Student: The target is an Archease domain-containing protein.

Target sequence: MSAWLWPTTADVGMRVFANSFPSLLTEAANGMQNYLMSESSARRINSVVRNTGEWRVRSDHRAADAEFLYLAWLDEILYRAEVKRQWYVDGMVKITTDDDGGLTAVAQVSYVNADEIEREIEIKAVTTHRLVVGEVQAGQTLSSPWDDVPAFDGPGWYADVVFDI

Starting binder: LSKMAILYYGIAKGHVKQSNETIAKIKGETKEFIKQVAEIEKEIAEALKNEDLERMMETRKKAFALLLKIEKALKEEENQ

Predicted complex (target, then binder):
């Protein structure tokens, strides 16, 4: 007798809007952390001890590519929580262009000890599925194919990503 | 009040708490920082009272920017 596989996918998509690409990164980080953490942790976050630091994130790609910097940014946040026990709370981001044309996010970050945060959900991976970063021009509307995600009137930035959970 | 609004409110309050603790370590002039923190506290309270998510988000940004400014002032003092 033999074994059979069936596709079963637990995933969730996130769409983020912001006025600039650096703000898109910070809003994406807060959206992801809000998804992961329990409501009780969100209610307690005001009393958890803060630390500040500088995080530098570069995409693995040599070309200037906003999508892969967005992916690398979210990956770094998950990495820091898991490995360094640094739970991202807030950030102020600048984008720099390297000599080879690659993009680096240089962030001033507020973080807490990850042991203070109760997770409701685990993200196994930030995927490239439906990964997009784009601008919506003034007078244009980005429609939404999902009931829970609003349409967006430009000007501004948006990004989509799918999490493997 | 949405979970996102709760989170932004808590983040902003934590920034204010850290700012006040950092100000207490500065030996030099702090009157302007104290005033700016008090203004942020008023903005946080007003955004919560009105359940204004966009205002919570903007006040969170202002609170973090002020915290970074205060921390920079402390570090510069310690390096002299």
């Amino acid at each position: 007798m033999s074994a059979w596989l069936w596709p079963t996918t637990a995933d969730v998509g996130m769409r983020v809007f912001a006025n600039s690409f650096p703000s898109l990164l910070t809003e994406a980080a807060n959206g992801m952390q809000n998804y992961l953490m329990s409501e009780s942790s969100a209610r307690r976050i005001n009393s958890v001890v803060r630390n500040t630091g500088e995080w530098r994130v570069r995409s693995d790609h040599r070309a200037a590519d906003a999508e892969f910097l967005y992916l690398a940014w979210l990956d770094e946040i998950l990495y820091r929580a898991e490995v360094k026990r640094q739970w991202y709370v807030d950030g102020m981001v600048k984008i720099t262009t390297d000599d080879d044309g690659g993009l680096t996010a240089v962030a001033q970050v507020s973080y807490v000890n990850a042991d203070e945060i109760e997770r409701e959900i685990e993200i196994k991976a930030v995927t490239t599925h439906r990964l997009v970063v784009g601008e919506v021009q003034a007078g244009q509307t980005l429609s939404s194919p999902w009931d829970d995600v609003p349409a967006f009137d430009g000007p501004g930035w948006y990004a989509d990503v799918v999490f493997d959970i | 009040l949405s979970k996102m609004a709760i989170l932004y409110y808590g983040i902003a309050k934590g920034h204010v708490k850290q700012s006040n603790e950092t100000i207490a370590k500065i030996k030099g002039e702090t009157k302007e920082f104290i005033k700016q923190v008090a203004e942020i506290e008023k903005e946080i309270a007003e955004a919560l009272k009105n359940e204004d998510l966009e205002r919570m988000m903007e006040t969170r940004k202002k609170a973090f920017a002020l915290l970074l400014k205060i921390e920079k002032a402390l570090k510069e003092e310690e390096n002299q």

Tutor: All structures and binding outcomes here are computed predictions, not measurements.

Student: The first step is G10→N in binder helix 1 with R60→H in helix 3. G10's backbone hydrogen-bonds to target R50, and R60 forms salt bridges with target E27 and D90. Is the target predicted to be bound less tightly afterward?

Tutor: No, more tightly, so this becomes the running best. N10 rests against target R43 and N46 and hydrogen-bonds to N46, while H60 hydrogen-bonds to target D90. Asparagine may help by adding a polar side chain where glycine has none, but either mutation could be responsible.

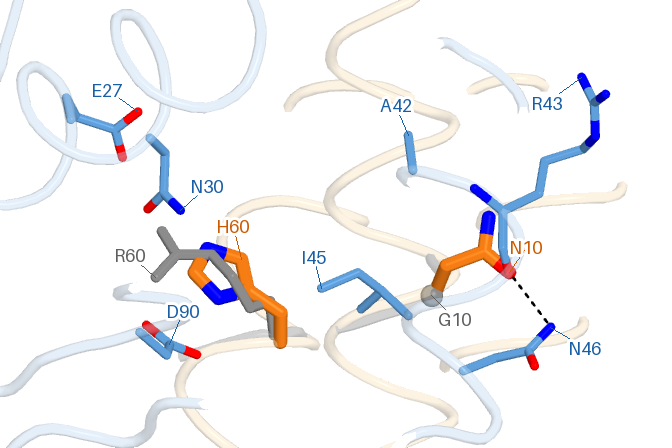
G10→N and R60→H near target R43, N46, E27 and D90, with old side chains gray, new ones orange and target residues blue. Each close-up shows one of several predicted models, with close polar atoms joined by dashes; the text counts only contacts that most of the models share.

Student: Binder H60 bonds to target D90, and binder L68 lies against target T52. How would predicted binding shift with H60→F and L68→V?

Tutor: It would likely weaken, so neither stays. F60 touches target D90 without hydrogen-bonding, and V68 meets target M92 and Q108. Depriving the carboxylate of a polar partner may hurt, as may shortening the leucine.

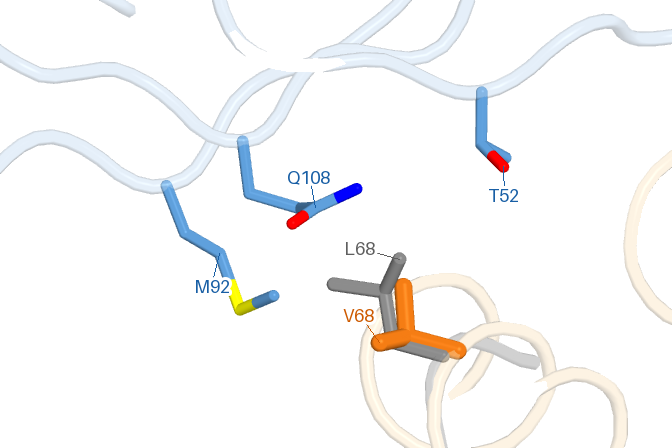
L68→V near target T52, M92 and Q108.

Student: Binder Y8 hydrogen-bonds to target E27 and touches N30. Binder F64 covers target strand residues D90, G91, M92, Q108, V109 and S110. Should Y8→N with F64→N be avoided?

Tutor: Yes, predicted binding drops sharply, and the pair is discarded. No reliable bound arrangement emerges. A small amide probably cannot cover the surface an aromatic ring does, though the two losses cannot be separated here.

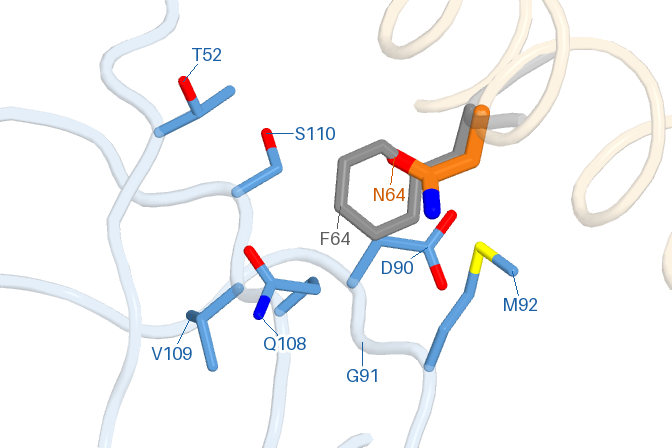
F64→N, overlaid on the earlier design's pose, near target D90, G91, M92 and S110.

Student: Binder K3 only grazes target N34. Binder I11 sits against target V89 and D90, and its backbone bonds to target R50. Do K3→H and I11→D make a better binder in the predictions?

Tutor: No, a far worse one, with no trustworthy placement on the target. The running best stands. Aspartate would put a negative charge beside the target's nonpolar V89 and acidic D90, a plausible cause, although K3→H may contribute.

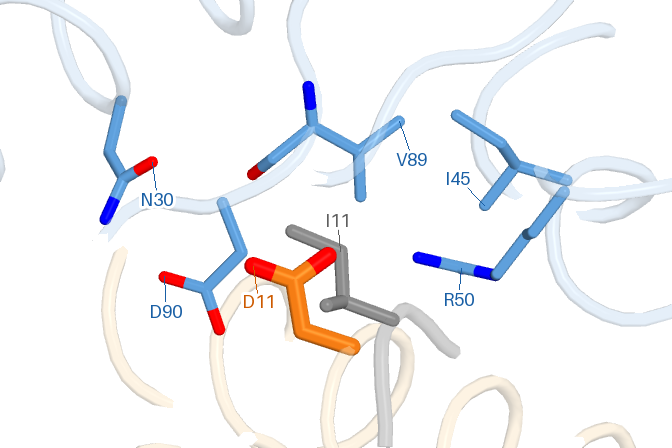
I11→D near target R50, V89 and D90.

Student: Binder N10 touches target R43 and hydrogen-bonds to target N46, which binder K13 also touches. True or false: N10→V with K13→D weakens predicted binding.

Tutor: True, it becomes weaker, and both are dropped. V10's backbone and D13 each hydrogen-bond to target N46, but position 10 no longer nestles against R43 and N46. Losing that fit, or adding a negative charge at 13, may outweigh those bonds.

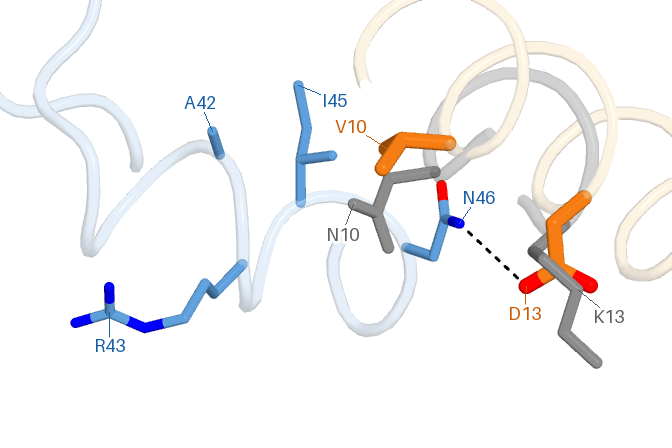
N10→V and K13→D near target A42, R43, I45 and N46.

Student: Binder E71, in helix 3, touches and hydrogen-bonds to target T52. Will the modelled grip be looser after E71→Q?

Tutor: No, about equally tight, so E71 stays. Glutamine also hydrogen-bonds to target T52, suggesting that the charge matters little.

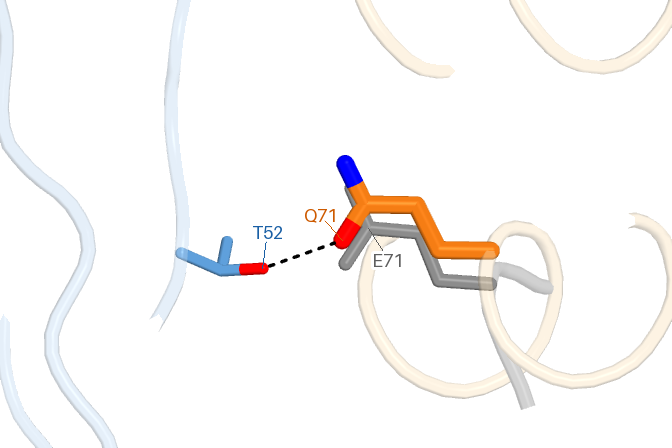
E71→Q beside target T52.

Student: Binder K13, in helix 1, leans on target N46. How would computed binding shift with K13→L?

Tutor: It would probably strengthen, and L13 joins the running best. Leucine still rests on target N46. Binder I6 gains contact with target R43, while binder H15 loses a hydrogen bond to target R50. The contacts don't clearly explain the gain; perhaps an uncharged, helix-favoring side chain sits better here.

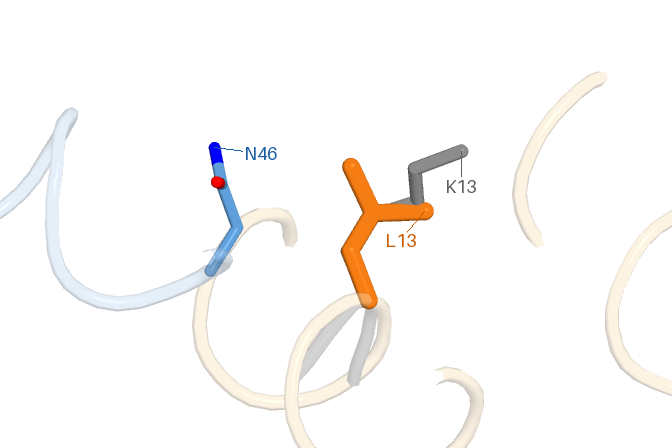
K13→L beside target N46.

Student: Binder F64 spans the target strands around G91 and V109. Should F64→H be avoided?

Tutor: Yes, expected binding falls steeply, so F64 stays. Histidine touches target D90, G91 and S110 and hydrogen-bonds to S110, but loses M92, Q108 and V109. This lone mutation shows that the position matters, probably because a new hydrogen bond cannot replace broad nonpolar coverage.

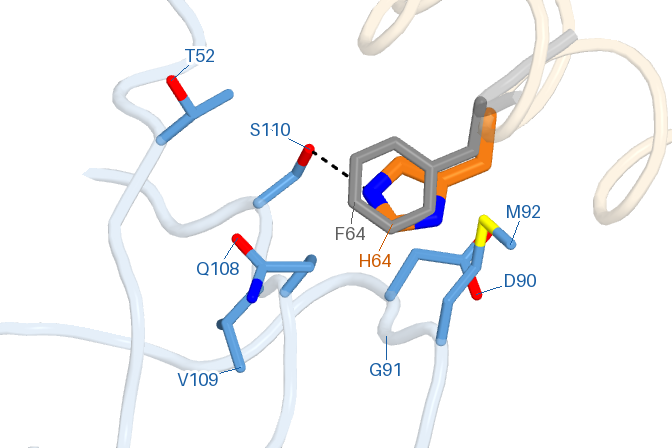
F64→H near target D90, G91, M92, Q108, V109 and S110.

Student: Binder L67 just brushes target R50 and T52, and binder E71 bonds to T52. Do L67→A and E71→G make a better binder?

Tutor: No, it is predicted to be about the same, and neither is kept. Neither new residue holds a steady contact with the target. The old side chains seem dispensable, though contacts shifting along binder helix 1 may compensate.

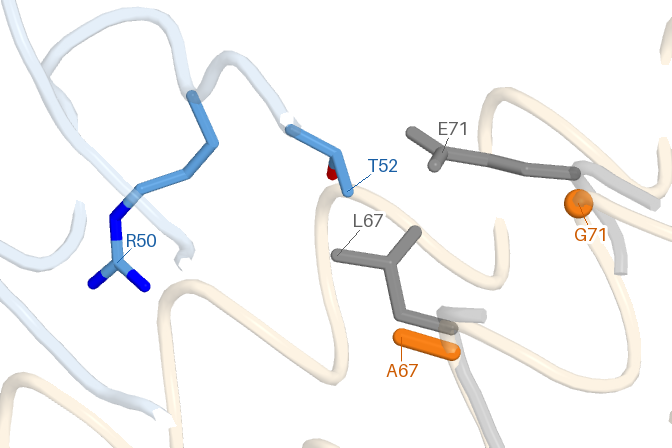
L67→A and E71→G near target R50 and T52.

Student: Binder E71 therefore still bonds to target T52. True or false: E71→R makes a weaker binder.

Tutor: False; predicted binding barely shifts, and the running best is unchanged. Arginine also touches and hydrogen-bonds to target T52, whose neutral side chain apparently tolerates either charge.

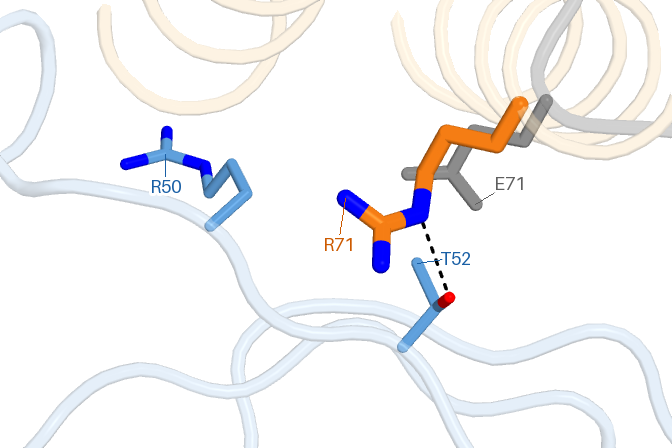
E71→R near target R50 and T52.

Student: In binder helix 3, K61 forms a salt bridge with target E27, and F64 lies across the target's strands. Will the target be held less tightly after K61→R and F64→S?

Tutor: Yes, far less tightly by prediction, so both are rejected. The binder has no dependable docked position. Arginine preserves the charge, so the likelier cause is replacing the ring with small, polar serine, in line with the other mutations at 64.

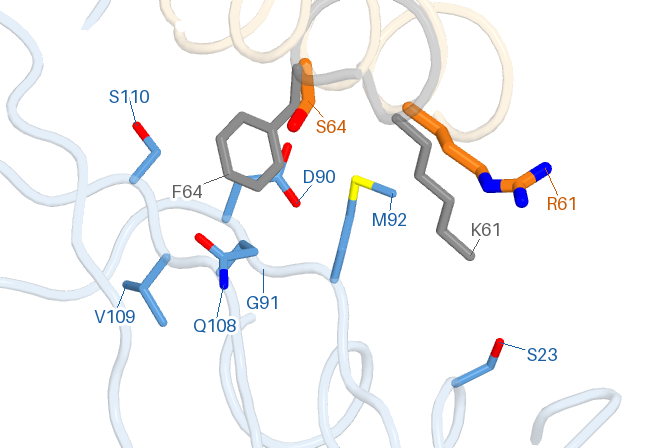
K61→R and F64→S, overlaid on the earlier design's pose, near target S23, D90, M92 and S110.

Student: Binder K61 pairs with target E27, and binder E71 with target T52. How would predicted binding shift with K61→G and E71→R?

Tutor: It would probably not shift, and neither is carried forward. G61 only skims target D90, R71 touches target T52, and binder A65 gains contact with target M92. The salt bridge looks expendable, perhaps because water competes for its charges.

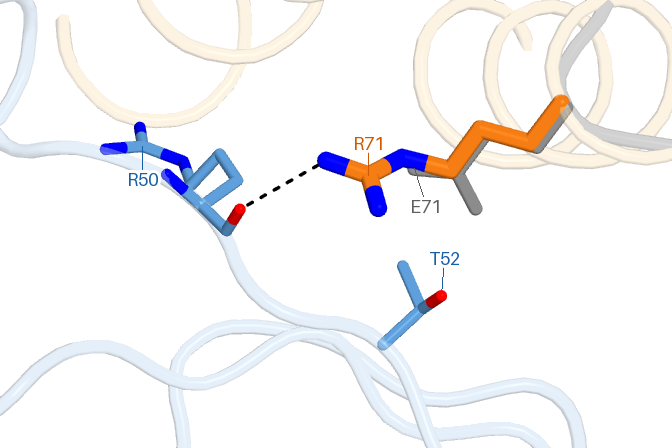
E71→R near target R50 and T52.

Student: Binder K17 lightly contacts target N46 and S47, and binder L68 rests on target T52. Should K17→L with L68→S be avoided?

Tutor: Yes, modelled binding drops, so the running best stands. L17 scarcely reaches target N46, and S68 only grazes target M92. As with valine earlier, lost bulk at 68 is a plausible cause, but both steps include a second mutation.

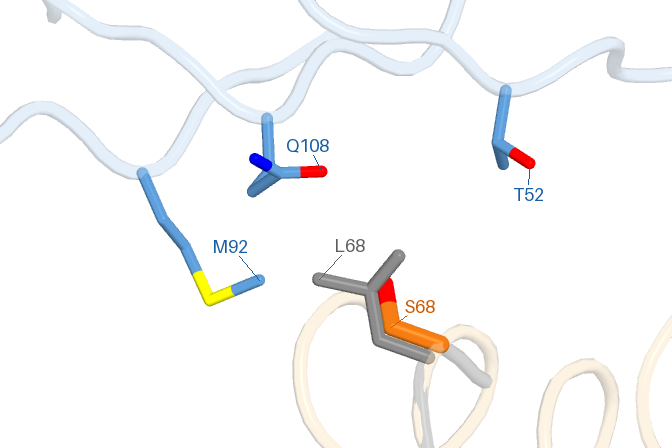
L68→S near target T52, M92 and Q108.

Student: In binder helix 1, M4 touches target N30, G31 and N34, while Q18 lies against target R50 and hydrogen-bonds to its backbone. Do M4→E and Q18→H make a better binder?

Tutor: Yes, in the predictions they do, and both enter the running best. E4 hardly meets target N34, while H18 lies against target R50 and N51. Binder L7 gains contact with target Q33, and binder Y8 loses its bond to target E27. The histidine ring's wider contact may help, but neither mutation can be credited alone.

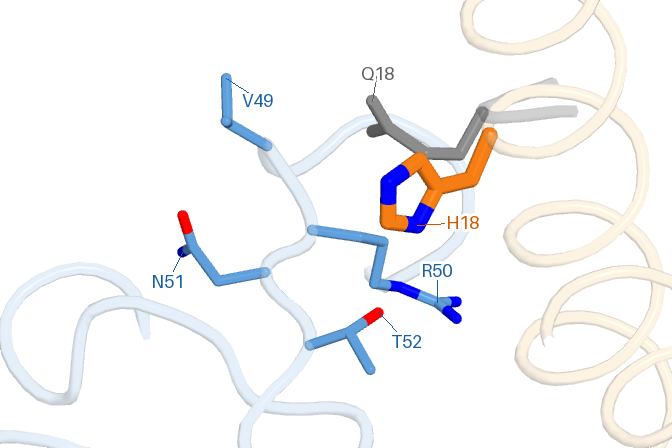
Q18→H near target V49, R50, N51 and T52.

Student: Binder L7 nestles among target Q33, N34, M37 and A42. Binder I11 touches target V89 and D90, with a backbone bond to R50. True or false: L7→A with I11→V weakens predicted binding.

Tutor: True, it becomes much weaker, and neither is kept. No convincing complex emerges. Both mutations shorten nonpolar side chains, probably leaving gaps against the target, though their separate costs are unknown.

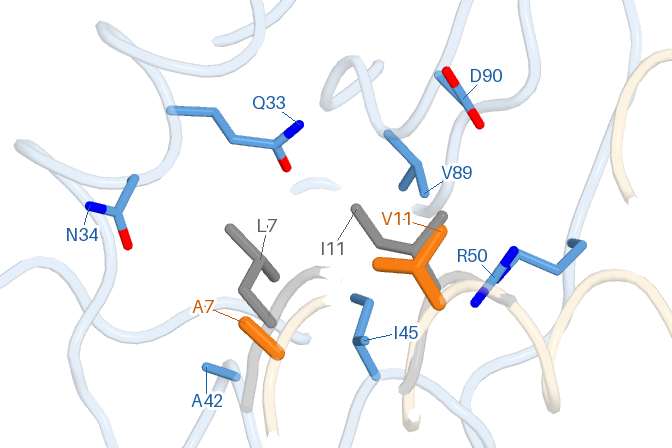
L7→A and I11→V, overlaid on the earlier design's pose, near target Q33, N34, A42, V89 and D90.

Student: Which design is best overall?

Tutor: The one carrying M4→E, G10→N, K13→L, Q18→H and R60→H. It is predicted to bind far better than the start, with a confidently modelled interface.

Final binder: LSKEAILYYNIALGHVKHSNETIAKIKGETKEFIKQVAEIEKEIAEALKNEDLERMMETHKKAFALLLKIEKALKEEENQ

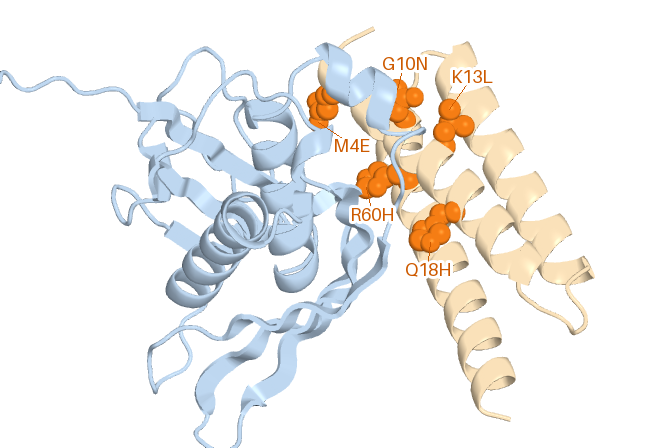
The final complex, with the target pale blue, the binder pale orange and side chains that differ from the start as orange spheres.

Student: What does this target want from a binder?

Tutor: The predictions favor substantial nonpolar side chains on helices 1 and 3. The clearest case is binder F64, spread over the target strands around G91, M92 and V109. Paired mutations also support keeping binder L7 against target M37 and A42, binder I11 against target V89, and binder L68 near target M92 and Q108.

Around these, the favored design has polar partners: binder N10 for target N46, binder H15 and H60 for target D90, and binder H18 for target R50 and N51, though none is tested alone. Leucine at binder position 13, beside target N46, is the one gain traced to a single mutation.

The predictions argue against small or polar residues at binder position 64 and, less certainly, against shrinking 7, 11 or 68, placing an acid at 11, or making 10 or 60 nonpolar. Positions 61, 67 and 71 appear tolerant, so a visible salt bridge or hydrogen bond need not add much to predicted binding.